# Substitutions in a minibinder designed against RimM

The target is ribosome maturation factor RimM from a candidate division Zixibacteria bacterium.

Target sequence: MPDSELVIVGQVGRPRGVNGEIFITPDTDFPDRFIDLEEILVSIRGNWEKLVIESARLVSGRPVLLFEGMRTPEDVARLTNCDLAVPKKELVELPLGSHYIFDLIGCEVVEKNTGQLLGVVVDVEQYPANDTYIIDTVDGNRILFPAVRQFVSKIDIEAKQITIDPSGIVENENS

Starting binder sequence: SLEELERDYERRRKAIKEKYKNSDDLEAFNREMMQANADYASEKARLKGGSYEPVVGPDGYVRPR

Predicted starting complex, target first:
Amino acid sequence: MPDSELVIVGQVGRPRGVNGEIFITPDTDFPDRFIDLEEILVSIRGNWEKLVIESARLVSGRPVLLFEGMRTPEDVARLTNCDLAVPKKELVELPLGSHYIFDLIGCEVVEKNTGQLLGVVVDVEQYPANDTYIIDTVDGNRILFPAVRQFVSKIDIEAKQITIDPSGIVENENS
Amino acid sequence: SLEELERDYERRRKAIKEKYKNSDDLEAFNREMMQANADYASEKARLKGGSYEPVVGPDGYVRPR
């Protein structure tokens, strides 16, 4: 499966105990996603290999997995720090109105009232008060825009377009 | 790599600004700048497509911090 069809959801951590269990460092807001998972892709020496998950549980909020056929710390130690991925279609279904950052990056940003192209989202950053779109503008500046309903009128991932009310622009940055 | 992409993007944007610094052709400047921005965002999304976390959208629930 091409890398563009996969999403990294975590990394393999350190072995746990003596029976082949291993901690997972999640790269997801949904660590429980590992608990019902029957298989996962692991990047070993640059190749994605499918491993079957025999059991999964949370230990103090941390996912701990047991892979089929791996029964000792030595069996699993070679996996430490390897990336873990799932196909994009197996991502956790998001609540209405939520989006993955990778779907937002590359969306064109247009002004609500005029349809004028303002720029493109190049990143999304998380701050305590709200998430923020990082938008590089057609005139070569960078603006930070709050990702809140008051100022974001429409997000259309299929059209790669986000419509905003420009009164929400917080900061201009020259680059 | 992502680091190389960032350096190339900054170099490209600076080159466009220098090319047009004494020009009043704003349409050409904006067109080239937007193309550079779009190319960068497309490649960045491709590089991040295998490792990214979800975010709460403007209509969604507040993400745990």
């Amino acid at each position: 499966m091409p890398d563009s069809e996969l999403v990294i959801v975590g990394q393999v951590g350190r072995p746990r105990g003596v029976n082949g269990e291993i901690f997972i460092t999640p790269d997801t807001d949904f660590p429980d996603r590992f608990i019902d998972l029957e298989e996962i892709l692991v990047s070993i020496r640059g190749n994605w290999e499918k491993l079957v998950i025999e059991s999964a549980r949370l230990v103090s909020g941390r996912p701990v997995l047991l892979f089929e056929g791996m029964r000792t710390p030595e069996d699993v130690a070679r996996l430490t720090n390897c990336d873990l991925a799932v196909p994009k279609k197996e991502l956790v279904e998001l609540p209405l109105g939520s989006h993955y950052i990778f779907d937002l990056i590359g969306c064109e940003v247009v002004e609500k009232n005029t349809g004028q192209l303002l720029g493109v989202v190049v990143d999304v950053e998380q701050y305590p008060a709200n998430d923020t779109y990082i938008i590089d503008t057609v005139d070569g500046n960078r603006i930070l825009f709050p990702a809140v309903r008051q100022f974001v009128s429409k997000i259309d991932i299929e059209a790669k377009q986000i419509t905003i009310d420009p009164s929400g622009i917080v900061e201009n940055e020259n680059s | 790599s992502l680091e190389e992409l960032e350096r190339d993007y900054e170099r490209r944007r600076k080159a466009i600004k220098e090319k047009y610094k004494n020009s009043d052709d704003l349409e050409a400047f904006n067109r080239e700048m937007m193309q550079a921005n779009a190319d960068y965002a497309s490649e960045k999304a491709r590089l991040k497509g295998g490792s990214y976390e979800p975010v709460v959208g403007p209509d969604g629930y507040v993400r745990p911090r």

All structures and outcomes described here come from computational predictions, not from measurements of binding.

## Design 1

In our computational screen, R13->Q/N30->D/E53->I is predicted to weaken binding greatly. In the parent, the starting binder, R13 on helix 1 forms a salt bridge with target D136 and a hydrogen bond to the G140 backbone. N30 on helix 2 rests against target V138, while E53 in the loop only grazes RimM. The variant cannot be placed reliably, but removing a positive charge and adding a negative one near target D136 and D139 may be unfavorable.

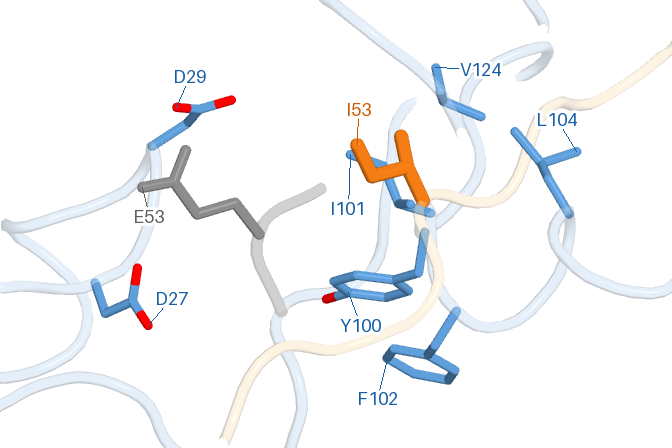
E53->I overlaid on the parent's pose with target D27, D29, Y100 and I101 (old side chain gray, new one orange, target residues blue). Dashes in these pictures mark polar contacts in a single prediction; the text goes by what most predictions agree on, which may be fewer bonds.

## Design 2

Given K17->T/P54->R/G57->S, the model expects binding that is much diminished. The parent's K17, on helix 1, hydrogen-bonds to the backbone of target G140, which a short threonine may not reach. Loop residues P54 and G57 make only marginal contact. No dependable complex emerges, so the responsible substitution cannot be identified.

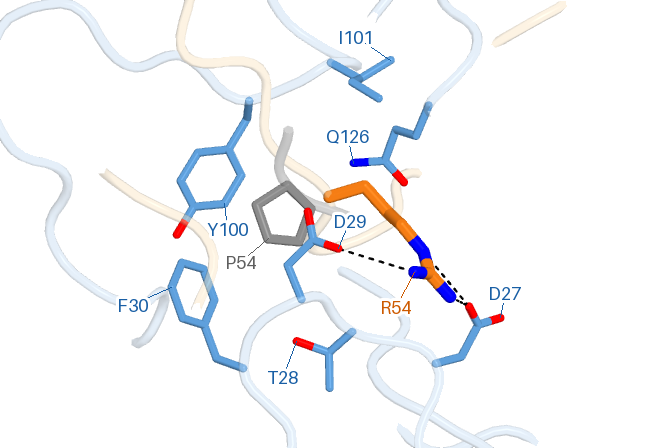
P54->R with target D27, D29, I101 and Q126.

## Design 3

For the binder carrying Y9->A/G50->A/D59->L, predicted association is disfavored relative to the parent. Alanine gives up the hydrogen bond from Y9 to target D136. In the loop, L59 trades a salt bridge with target R149 for packing around A147, V152 and I155, and A50 gains a backbone hydrogen bond to target I8. The binder shifts, and its R13 releases target G140. The new loop contacts apparently do not repay these losses.

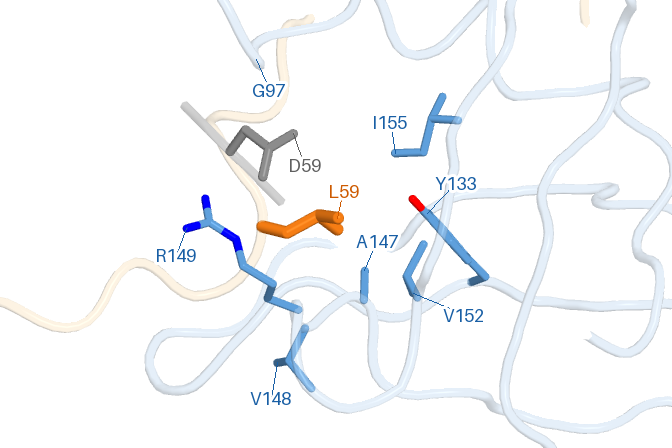
D59->L with target A147, R149, V152 and I155.

## Design 4

Relative to the parent, G50->A/Y52->R/E53->A leaves the modelled association essentially unaltered. All three loop positions start out loosely engaged. In a shifted pose, R52 pairs with target D27 and A50 touches target D3, while A53 stays peripheral. The added salt bridge brings no evident net gain, and the starting binder remains the parent.

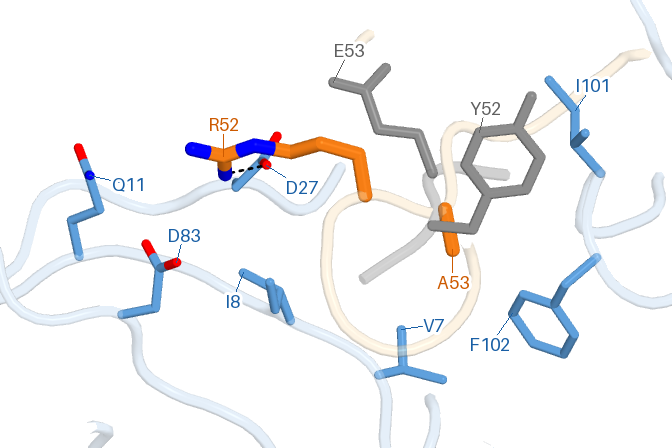
Y52->R/E53->A with target V7, I8, D27 and F102.

## Design 5

In our computational screen, N30->R/P54->R/P58->I is predicted to strengthen binding. R30 keeps the contact with target V138 and adds a salt bridge to D139. Where the prolines only brushed the surface, R54 now pairs with target D27 and D29 and makes a backbone hydrogen bond to I101, and I58 packs against target A147 through R149 and V152. The binder's unchanged E53 also settles in, bonding to the backbones of target I8 and D29, although K48 loses its salt bridge to target D123.

Both arginines complement acidic surfaces, and replacing proline frees a backbone NH. P54->R was also in design 2, however, so it does not guarantee a gain. This design becomes the parent.

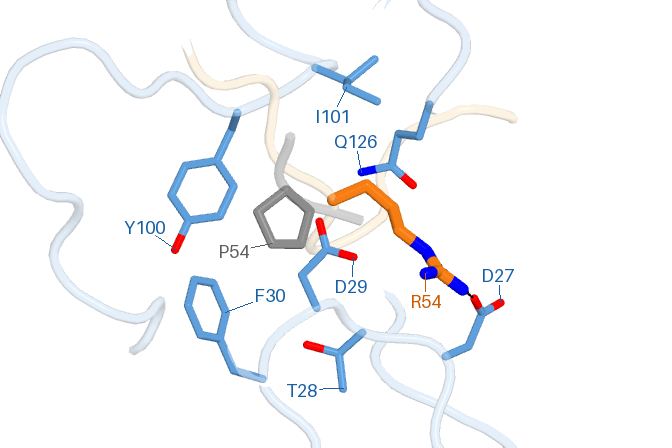
P54->R with target D27, T28, D29, I101 and Q126.

## Design 6

Given N37->F/E53->F/R54->P, the model expects sharply diminished binding and finds no reliable pose. In the parent, N37 on helix 2 hydrogen-bonds to the backbone of target D136 and T137, and E53 forms a salt bridge with target R33. Phenylalanine can do neither, and proline removes both the charge and the backbone NH of R54. Any of these losses could contribute.

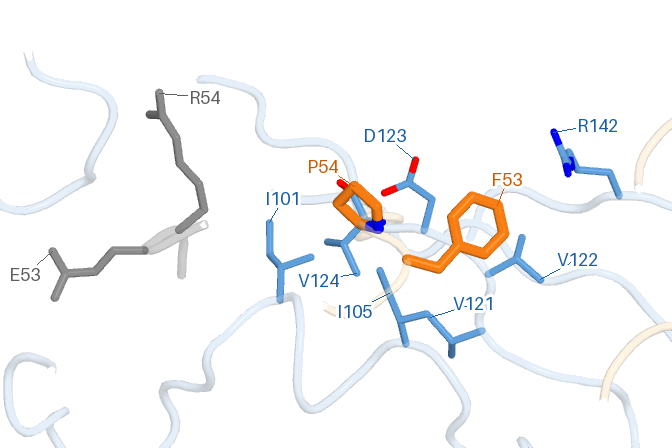
E53->F/R54->P overlaid on the parent's pose with target I101, I105, V122 and D123.

## Design 7

For the binder carrying Y9->S/R30->K/E53->Q, predicted association is less favorable than for the parent. S9 no longer reaches target D136. K30 still touches target V138 but, despite its charge, does not pair with D139. Neutral Q53 loses the salt bridge to target R33 and moves toward V7 and F102. Each substitution thus removes a polar interaction, and the cost may be shared.

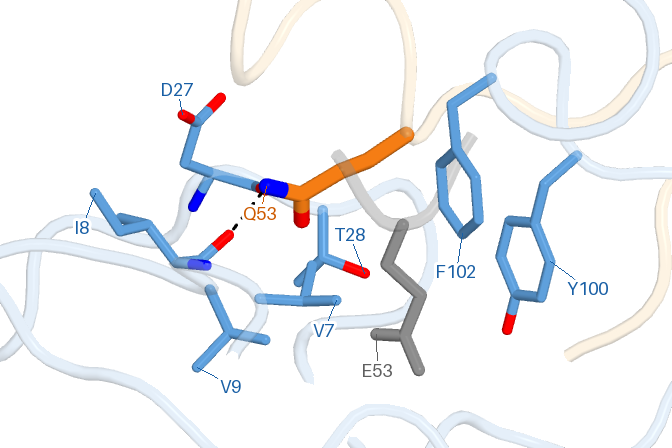
E53->Q with target V7, I8 and F102.

## Design 8

Relative to the parent, M34->F/E53->P/I58->P makes little difference to the modelled association. On helix 2, F34 covers much of the same surface as methionine, including target L117, V120 and V138. P53 packs against target V7, T28 and Y100 without the glutamate's polar bonds, and P58 retreats to target G97. New backbone bonds from binder G50 and G60, and a restored salt bridge from K48 to target D123, may compensate. E53 therefore appears replaceable in some contexts. The parent is kept.

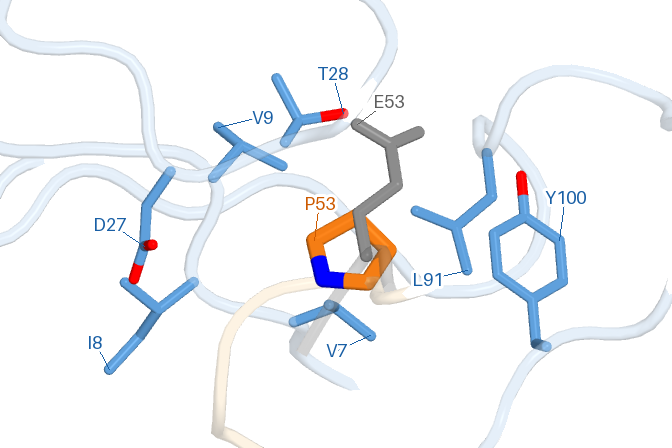
E53->P with target V7, T28 and Y100.

## Design 9

In our computational screen, S51->N/I58->Y/R63->Y is predicted to strengthen binding. N51 preserves the backbone bond to target I8 and adds packing against V7 and F102. Y58 leaves the isoleucine's nonpolar patch to lie on target G97, hydrogen-bonding to S98 and R149. On the binder's strand, Y63 exchanges salt bridges with target D29 and D131 for packing against D29 and F30.

Elsewhere, binder K48 regains target D123, while R13 loses its salt bridge to target D136. Side chains that combine packing with polarity plausibly suit this mixed surface, but no single substitution can be credited. This design becomes the parent.

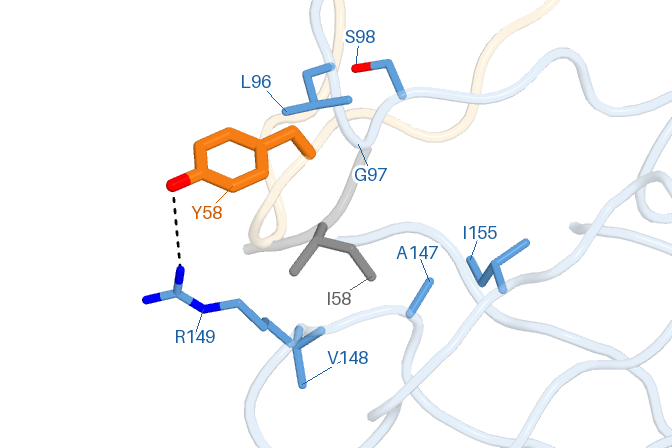
I58->Y with target G97, S98 and R149.

## Design 10

Given M33->V/G50->N/R54->Y, the model expects greatly diminished binding. On helix 2, the shorter V33 loses contact with target D139, and N50, replacing an unengaged glycine, only skims target D27. Y54 packs against target F30, L94 and Y100 but abandons the salt bridges to D27 and D29. The pose shifts and binder N51 separates from target V7 and I8, suggesting that aromatic packing is a poor replacement for the arginine's anchoring.

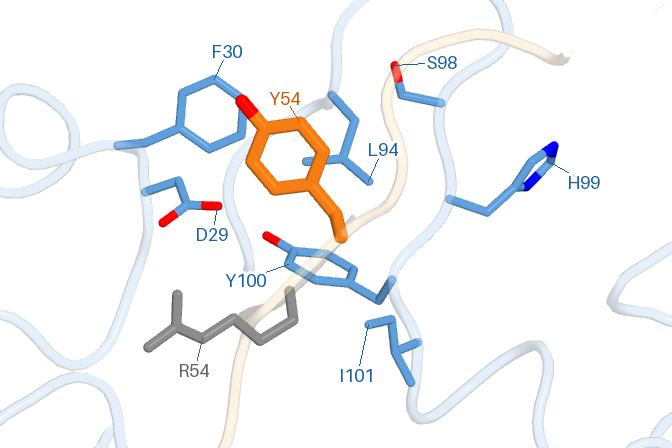
R54->Y with target D29, F30, L94 and Y100.

## Design 11

For the binder carrying Y9->R/V55->T/Y58->Q, predicted association is on par with the parent. R9 turns the hydrogen bond to target D136 into a salt bridge but sits near the like-charged R142. In the loop, T55 is similar in shape to valine, keeps its packing against target F30, L94 and Y100, and adds a hydrogen bond to D29. Q58 retains only contact with target R149. Gains and losses seem to cancel, and the parent is unchanged.

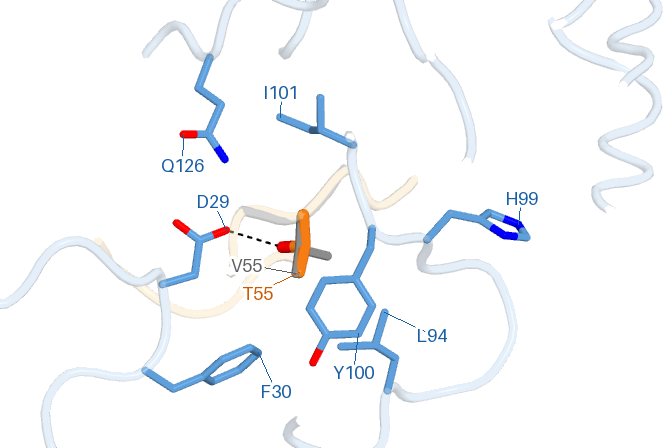
V55->T with target D29, F30, L94 and Y100.

## Design 12

Relative to the parent, K48->R/V55->L/Y63->A weakens the modelled association. R48 on helix 2 maintains the salt bridge to target D123, and L55 retains the valine's backbone bonds and packing. A63, however, loses the tyrosine's packing against target D29 and F30, and nearby binder V62 leaves target N130. The missing ring is the most visible cause, although the larger leucine may contribute.

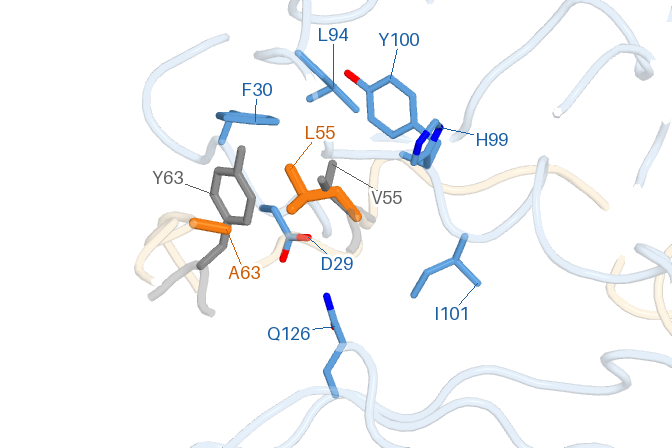
V55->L/Y63->A with target D29, F30, L94 and Y100.

## Design 13

In our computational screen, R13->I/N51->Y/R65->Y is predicted to weaken binding severely, with no trustworthy pose. Isoleucine cannot supply the hydrogen bond from R13 to target G140, and tyrosine cannot form the salt bridge from the terminal R65 to target D29. Y51 may also be too bulky beside target V7 and F102. As in design 1, the collapse accompanies loss of R13 without isolating it.

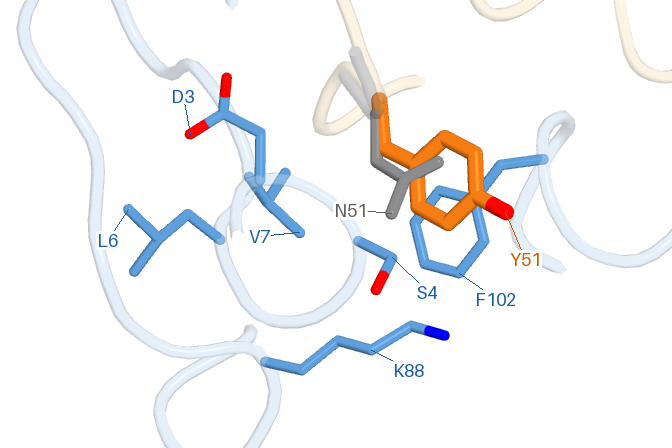
N51->Y with target L6, V7 and F102.

## Design 14

Given N51->S/E53->I/Y58->P, the model expects binding that is diminished. S51 loses the packing against target V7 and F102 and the backbone bond to I8. I53 keeps nonpolar contact with target T28, L91 and Y100 but none of the glutamate's polar bonds, and P58 hardly reaches target G97 and S98. Design 8 tolerates the loss of E53 alongside P58, so the difference may be that few new bonds compensate here.

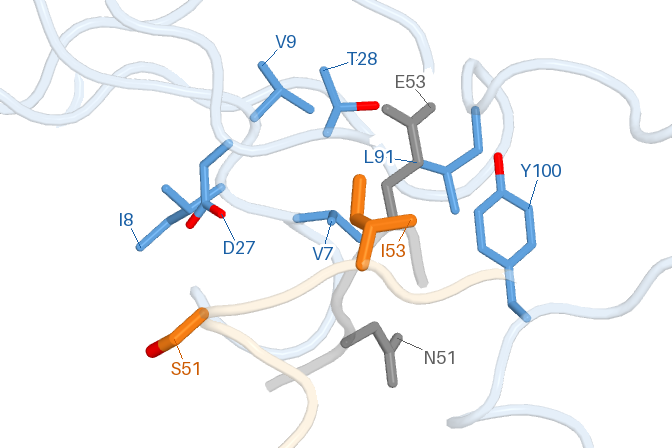
N51->S/E53->I with target V7, I8, T28 and Y100.

## Design 15

For the binder carrying R30->L/R54->E/R65->E, predicted association is strongly disfavored relative to the parent. All three arginines pair with target aspartates: R30 with D139, R54 with D27 and D29, and R65 with D29. Leucine removes the first pairing, and the glutamates would bring negative charge to an acidic patch. Repulsion is a likely explanation, although no reliable pose is available to confirm it.

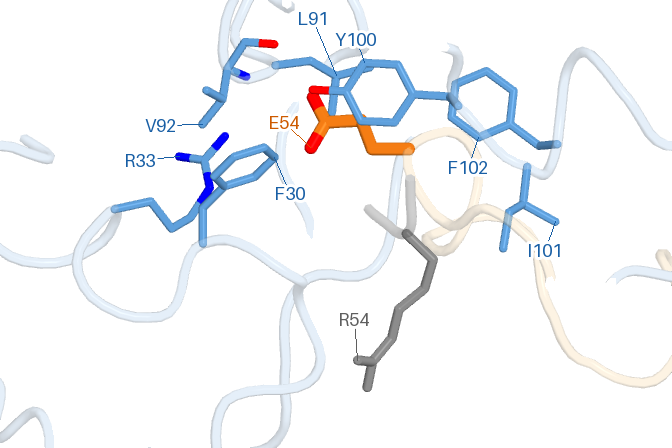
R54->E overlaid on the parent's pose with target F30, R33, Y100 and I101.

## Design 16

Relative to the parent, Y52->K/E53->T/R54->F weakens the modelled association. The loop appears to slip by two residues. K52, replacing a tyrosine that lay against target I8 and D27, takes over the bonds R54 made to target D27 and I101. T53 occupies the former site of V55, against target F30, L94 and Y100, and F54 packs against target L104, V124 and Y133. This arrangement forfeits the salt bridge from E53 to target R33 and those with D29 from R54, which may outweigh the new packing.

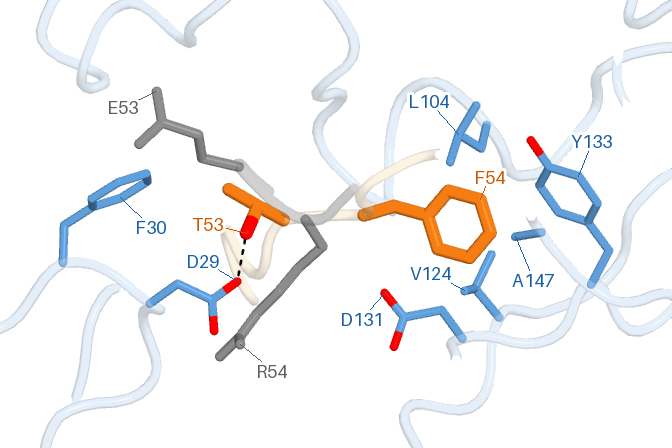
E53->T/R54->F, with the parent overlaid on the new pose, and target D29, F30, L104, V124 and Y133.

## Final design and interface preferences

Design 9 is the best overall. It carries N30->R/S51->N/P54->R/P58->Y/R63->Y relative to the starting binder and is predicted to bind far better, with a confidently modelled interface.

Final binder sequence: SLEELERDYERRRKAIKEKYKNSDDLEAFRREMMQANADYASEKARLKGGNYERVVGYDGYVYPR

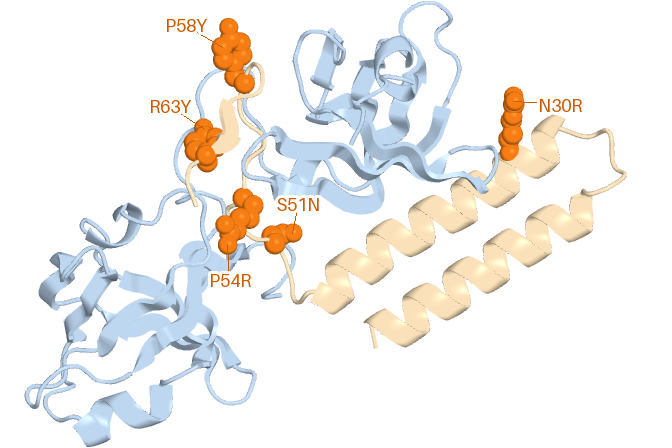
The final complex, with the target in pale blue, the binder in pale orange and side chains that differ from the start as orange spheres.

The predictions favor a binder that engages RimM through both its helices and an extended loop, although substitutions were always combined and individual roles remain inferences. On helix 1, long hydrogen-bond donors at 9, 13 and 17 reach target D136 and G140. On helix 2, M33, M34 and Y40 cover the surface around target V138, L117 and V122, while N37 bonds to the target backbone. R30 pairs with target D139, and K44 and K48 with D123.

In the loop, the predictions favor arginine at 54 against target D27 and D29, with R65 also meeting D29. Binder residues 51 to 56 supply backbone hydrogen bonds. Asparagine suits 51, glutamate at 53 complements target R33, and valine or threonine at 55 fits against target F30, L94 and Y100. Tyrosine serves at 58 and 63, though 58 tolerates alternatives.

The predictions disfavor negative charge facing the target's aspartates, small residues at 9 or 63, and replacement of R13 or R54. Added hydrophobic packing is generally a poor trade when it displaces these polar anchors.